Interviewer: The target is a type II toxin-antitoxin system RelE/ParE family toxin from Thermoleophilia: MANDEPRAAMVAGPDGREVVLLARIRKDKIARDHPELVDRLDAVIETVAKPDHFEPDALPARTRFYRRNVGPSRWLMVVVSYEQQPTRIITALANRKDPKRWKP

The starting design is an 86-residue minibinder: SEELLDMVEDVQFQLEEAKQILLYKGNYALANVARRLLPIAFNIKMGLASAAENYREFMKVYKGAKKDPKLKKIALKALKAIKASQ

Here is the predicted structure of the unmutated complex.
């Protein structure tokens, strides 16, 4: 089921693992819930590929990837889940708040 | 106005996190409430950003209006209202 879903993008994270953005997640979660990111797909992908910071998410088997000053806010946060195959982006949002474990 | 933008961005973060936690727990009805609030929070954020842009544009024009006493008086009244709205 999930392996047959259309993919909007694929990218290797910092540890070399392939991470996918499902077309459904881009359309139904990112574009709908975070419309300011609809035209920033490259920034979302780059945040997974070359994060300025990453840390564990509140939910298990998930990582928050952060990239600074790529717009529209100070931080772009992208959450990736390793719980299911393929490893996938769950959501993304722009935020001014520094990550919990961020050390300038 | 920057404080309100910070607050709305924090609301967006909290709603996204709540949605994800509720989805993980299988509470799809409450997760959908959090999901439906996200575009509303975005619309509030856009309203605040538009007000900030309008303030900057007003101040640009206000520099010229200061040269005429009548326009200055009108512009100061408008500026007072704009500042009260943040």
């Amino acid at each position: 089921m999930a392996n047959d879903e259309p993919r909007a993008a694929m990218v290797a994270g910092p540890d070399g693992r392939e991470v996918v953005l499902l077309a459904r997640i881009r359309k139904d979660k990112i574009a709908r819930d975070h419309p300011e990111l609809v035209d920033r797909l490259d920034a979302v992908i780059e945040t997974v590929a070359k994060p300025d910071h990453f840390e564990p998410d509140a939910l298990p088997a998930r990582t928050r990837f952060y990239r600074r000053n790529v717009g529209p806010s100070r931080w772009l946060m992208v959450v990736v889940s390793y719980e299911q195959q393929p490893t996938r982006i769950i959501t993304a949002l722009a935020n001014r708040k520094d990550p919990k474990r961020w050390k300038p | 106005s920057e404080e309100l933008l910070d607050m709305v961005e924090d609301v967006q973060f909290q709603l996204e996190e709540a949605k994800q936690i509720l989805l993980y727990k299988g509470n799809y009805a409450l997760a959908n409430v959090a999901r439906r609030l996200l575009p509303i929070a975005f619309n509030i954020k856009m309203g605040l950003a538009s007000a900030a842009e309008n303030y900057r544009e007003f101040m640009k024009v206000y520099k010229g209006a200061k040269k005429d006493p009548k326009l200055k008086k009108i512009a100061l009244k408008a500026l007072k209202a704009i500042k009260a709205s943040q």

Where do they meet?

Designer: The binder's first helix crosses target strands bearing Arg64, Met77 and Leu93, reaching loop residues Arg96 at one end and Leu59 at the other. Its second helix faces the target's Arg32 to Glu36. Every structure, gain, loss and tie here is computed, not measured.

Interviewer: The template, our best design so far, takes arginine in place of Lys19 and glutamine in place of Leu23. Is the variant at least as good?

Designer: No, it is predicted to fall far short, with no reliable pose. Lys19 forms a salt bridge with the target's Asp33, while Leu23 only grazes its Lys29. Arginine keeps the charge, and neither mutation can be blamed individually.

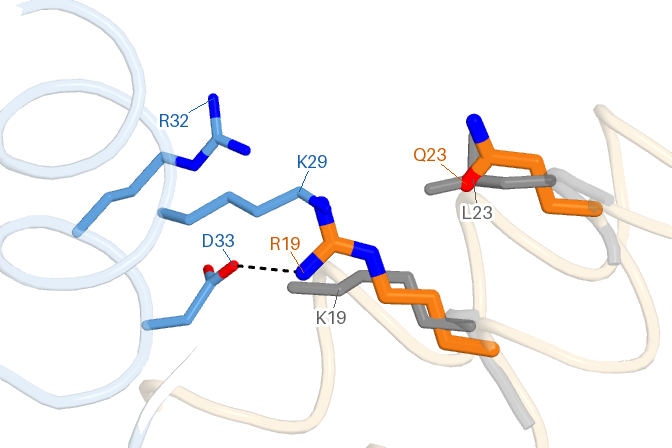
Arginine at 19 and glutamine at 23 near the target's Lys29, Arg32 and Asp33, with old side chains gray, new ones orange and target residues blue. Dashes in these pictures mark polar contacts in a single prediction; the text goes by what most predictions agree on, which may be fewer bonds.

Interviewer: How does predicted affinity change with methionine in place of Glu9 and valine in place of Ile21?

Designer: It falls, and the pose becomes uncertain. Glu9 makes a salt bridge with the target's Arg96 and hydrogen-bonds to Ser73 and the Arg96 backbone, which methionine is ill suited to do. Valine may also reach the target's Leu59 less well than Ile21 does.

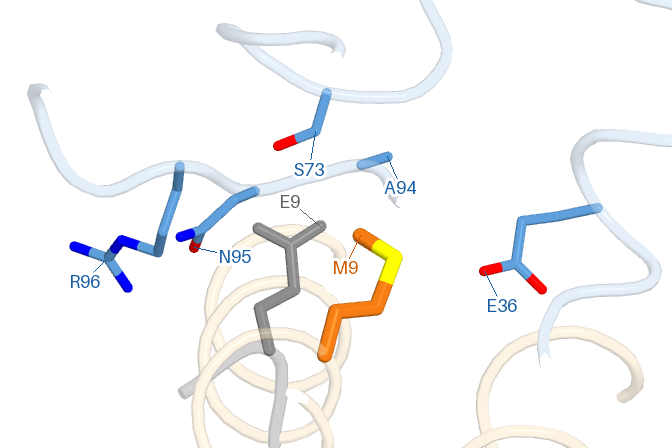
Methionine at 9 with the target's Ser73, Asn95 and Arg96.

Interviewer: Is isoleucine in place of Glu9 beneficial, detrimental or neutral?

Designer: Strongly detrimental in the prediction, with no dependable pose. A branched hydrocarbon side chain offers no hydrogen bonds, which probably matters in this polar spot.

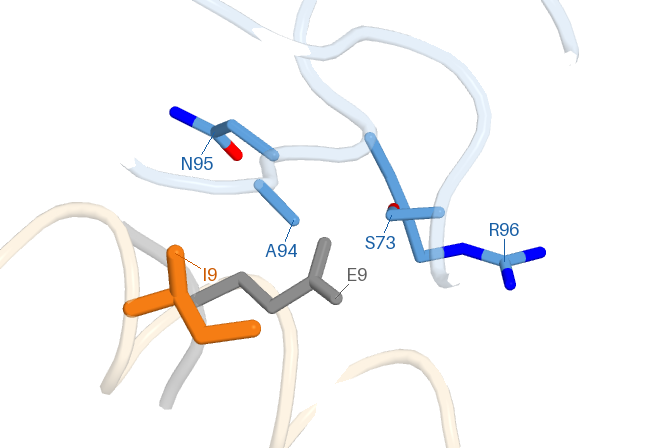
Isoleucine at 9 with the target's Ser73, Asn95 and Arg96.

Interviewer: Where does arginine in place of Glu9 land relative to the template?

Designer: It is predicted below it, again without a trustworthy pose. Arginine is polar, but it is longer than glutamate and would bring positive charge toward the target's Arg96.

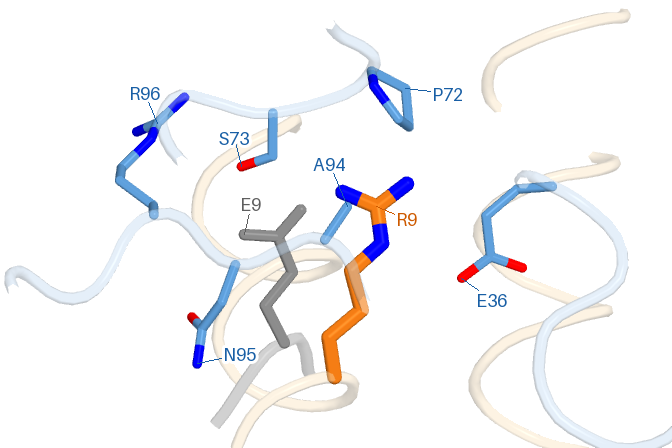
Arginine at 9 with the target's Ser73, Asn95 and Arg96.

Interviewer: Would glutamine in place of Glu9 mature affinity?

Designer: Yes, predicted affinity rises greatly, and this becomes the template. Gln9 loses the salt bridge but keeps both hydrogen bonds and now rests against the target's Asn95 as well as Arg96. Shape and hydrogen bonding seem to matter more than charge in this design.

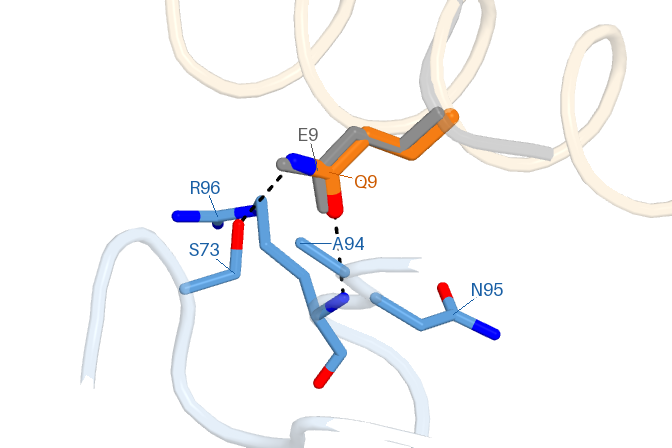
Glutamine at 9 with the target's Ser73, Asn95 and Arg96.

Interviewer: Does arginine in place of Pro39 at least equal that template?

Designer: Yes, it is predicted to match it, so the template stays. Pro39, in the second helix, has no lasting target contact. Arginine adds a hydrogen bond to the backbone of the target's Arg32, to little apparent effect.

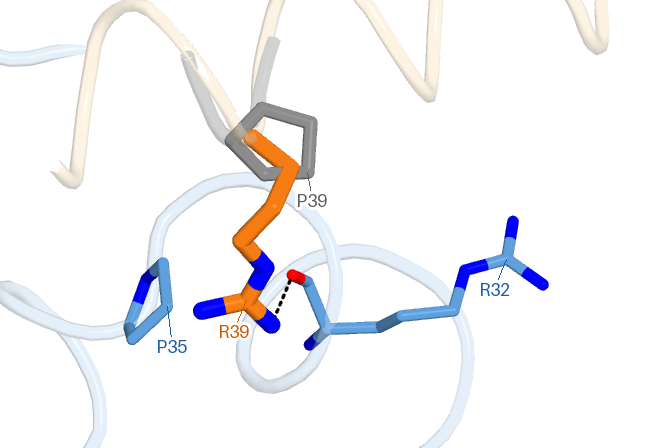
Arginine at 39 with the target's Arg32 and Pro35.

Interviewer: What happens to predicted affinity with lysine in place of Met46?

Designer: It rises, and Lys46 joins the template. Methionine makes no consistent contact, whereas lysine reaches from the second helix to form a salt bridge with the target's Glu36, plausibly helping secure that edge. The Gln9 backbone also gains a hydrogen bond to the target's Asn95.

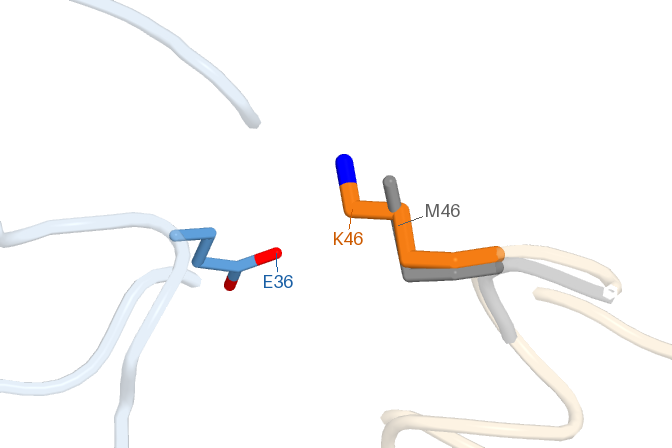
Lysine at 46 with the target's Glu36.

Interviewer: Which label fits arginine in place of Phe13?

Designer: Detrimental, by a large predicted margin. Phe13 sits midway along the first helix against the target's Met77 and Leu93. Arginine keeps Leu93, loses Met77 and puts positive charge near the target's Lys97. That patch appears to want a hydrophobic partner.

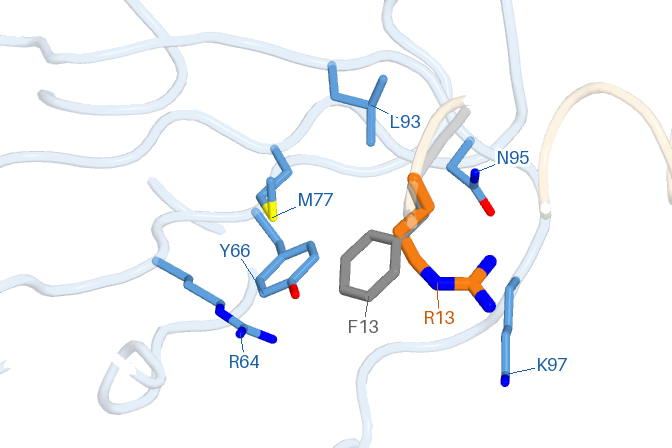
Arginine at 13 with the target's Met77, Leu93 and Lys97.

Interviewer: Where does leucine in place of Asp6 land?

Designer: Far below the template in the prediction. Leucine touches the target's Ser73 and Arg96 but gives up aspartate's salt bridge to Arg96, and Gln9 loses its backbone hydrogen bond to Asn95. Nonpolar contact seems a poor substitute for the charge pair.

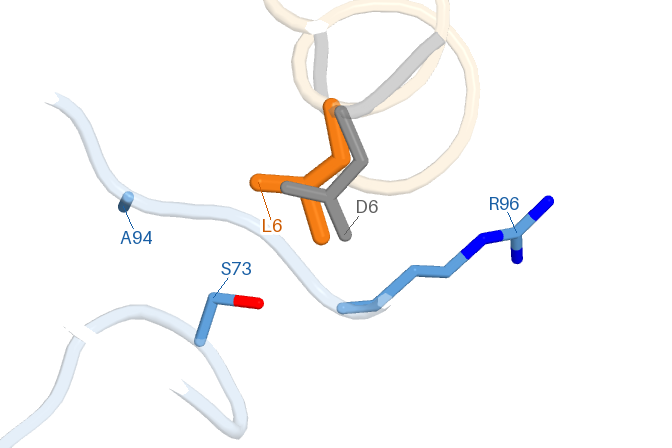
Leucine at 6 with the target's Ser73, Ala94 and Arg96, the old binder laid onto the new pose.

Interviewer: Is proline in place of Ala49 an affinity-maturing mutation?

Designer: No, it sharply erodes predicted affinity. Neither residue holds a target contact from this binder loop, yet the Lys46 salt bridge and Gln9 backbone hydrogen bond disappear. Proline may constrain the loop and shift the helices, though the contacts cannot establish that.

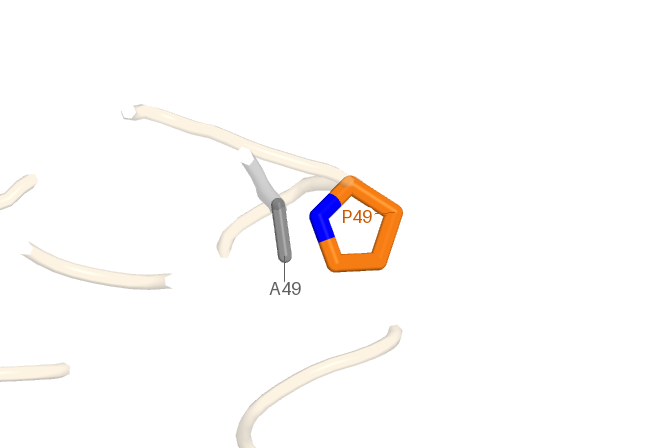
Proline at 49, with no target residue close enough to draw.

Interviewer: Take glutamate in place of Gln9 together with arginine in place of Pro39. Does that clear the template's bar?

Designer: Yes, it is predicted to surpass it, and both mutations carry forward. Glu9 keeps all of glutamine's contacts and restores the salt bridge to the target's Arg96, while Arg39 bonds to the Arg32 backbone. Phe13 gains contact with the target's Asn95 and Lys97, although Lys46 loses its salt bridge. This round cannot divide the credit, but since glutamine wins earlier, the preference at 9 seems to depend on the rest of the binder.

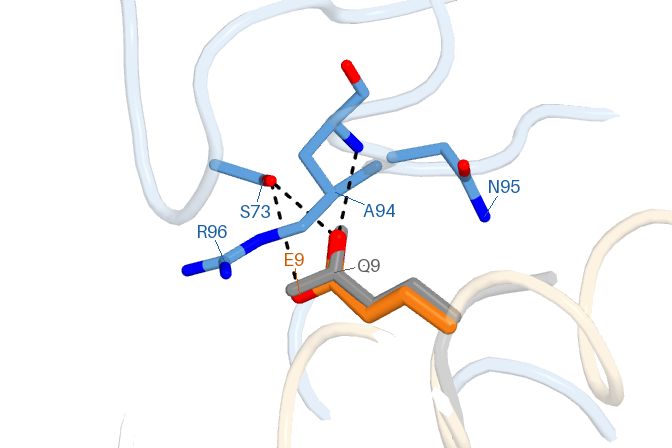
Glutamate at 9 with the target's Ser73, Asn95 and Arg96.

Interviewer: How does predicted affinity respond to alanine in place of Arg39?

Designer: It holds steady, and the template keeps arginine. The hydrogen bond to the target's Arg32 goes, while Lys46 regains its salt bridge to Glu36. Arg39 looks dispensable, perhaps because other contacts compensate.

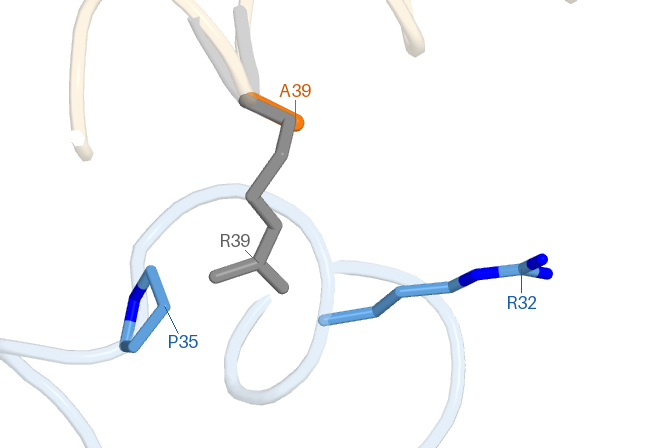
Alanine at 39 with the target's Arg32 and Pro35.

Interviewer: How would you label glutamate in place of Gln14?

Designer: Neutral in the prediction, so it is not kept. Neither side chain on this part of the first helix engages the target steadily. The Lys46 salt bridge returns without a clear benefit.

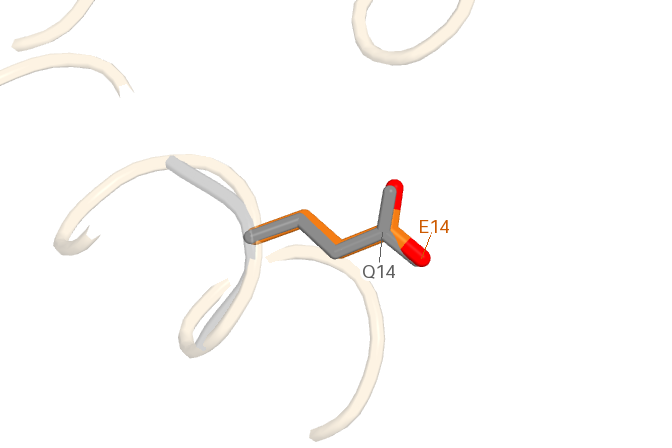
Glutamate at 14, with no target residue close enough to draw.

Interviewer: Where does glutamate in place of Arg35 land?

Designer: It is predicted far below the template. Arg35, in the second helix, lies against the target's Arg32 and Asp33, despite sharing a charge with Arg32. Glutamate holds neither contact, possibly because Asp33 repels it. Farther away, Glu9 loses its hydrogen bonds to Asn95 and the Arg96 backbone.

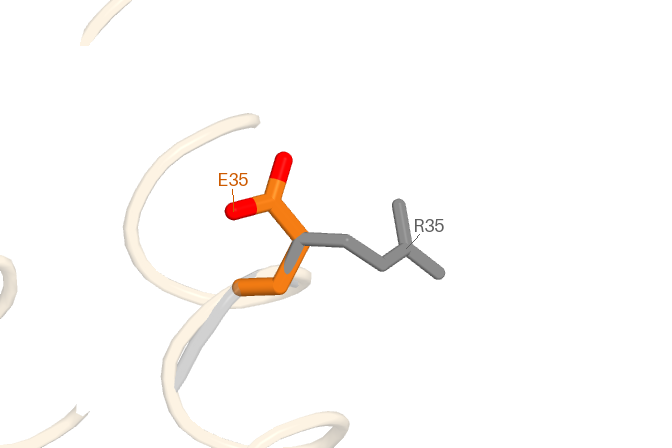
Glutamate at 35, with the old binder laid onto the new pose and no target residue close enough to draw.

Interviewer: Would tryptophan in place of Ile21, with histidine in place of Arg35, mature affinity?

Designer: No, predicted affinity stays flat, and the template stands. Tryptophan covers the target's Ala58 as well as Leu59. Histidine stays against Arg32 and hydrogen-bonds to Asp33, but the binder's Tyr24 loses its hold on the target's Glu83. Gains and losses may cancel, and the mutations' separate effects are unknown.

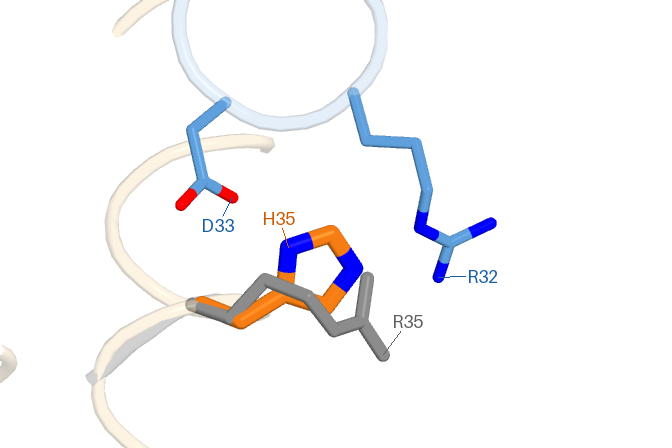
Histidine at 35 with the target's Arg32 and Asp33.

Interviewer: Does arginine in place of Glu2, with leucine in place of Glu17, at least match the template?

Designer: No, it is predicted to fall far short, and no reliable pose emerges. Glu2 pairs with the target's Arg96 and Glu17 with its Arg64. Neither replacement can make those salt bridges, so either or both could be responsible.

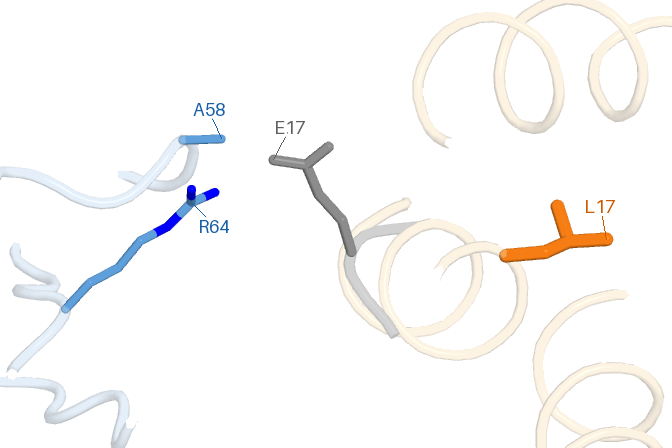
Leucine at 17 with the target's Ala58 and Arg64, the variant laid onto the earlier design's pose.

Interviewer: Which design is best overall?

Designer: The one with arginine in place of Pro39 and lysine in place of Met46, with position 9 back at glutamate. It has a confidently modelled interface and is predicted to be far better than the start: SEELLDMVEDVQFQLEEAKQILLYKGNYALANVARRLLRIAFNIKKGLASAAENYREFMKVYKGAKKDPKLKKIALKALKAIKASQ

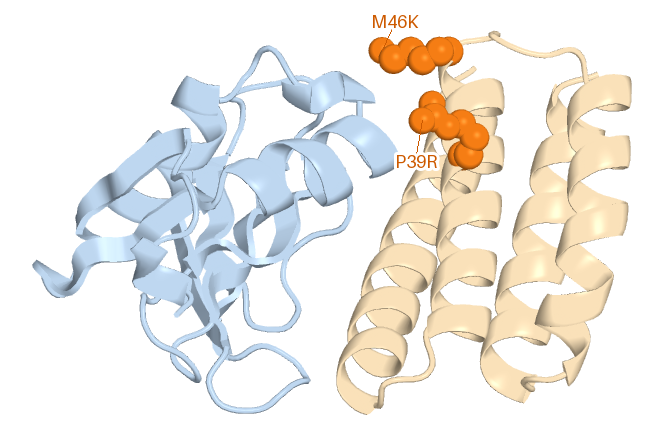
The final complex, with the target pale blue, the binder pale orange and side chains that differ from the start as orange spheres.

Interviewer: What does this target want from a binder?

Designer: The predictions favor acidic side chains around the target's Arg96, most clearly Asp6, and a hydrogen-bonding glutamate or glutamine at binder position 9. They favor hydrophobic Phe13 over the target's Met77 and Leu93, and a residue at 35, such as arginine or perhaps histidine, that engages Arg32 and Asp33. Lysine at 46 is predicted to help, although its salt bridge to Glu36 comes and goes and is absent from the final model.

The binder's Glu2, Glu17 and Lys19 supply further salt bridges and Ile21 covers the target's Leu59, but none is tested alone. Positions 14 and 39 tolerate the replacements tried. The predictions argue against hydrophobic or positive side chains at 9, leucine at 6, arginine at 13, glutamate at 35 and proline at 49.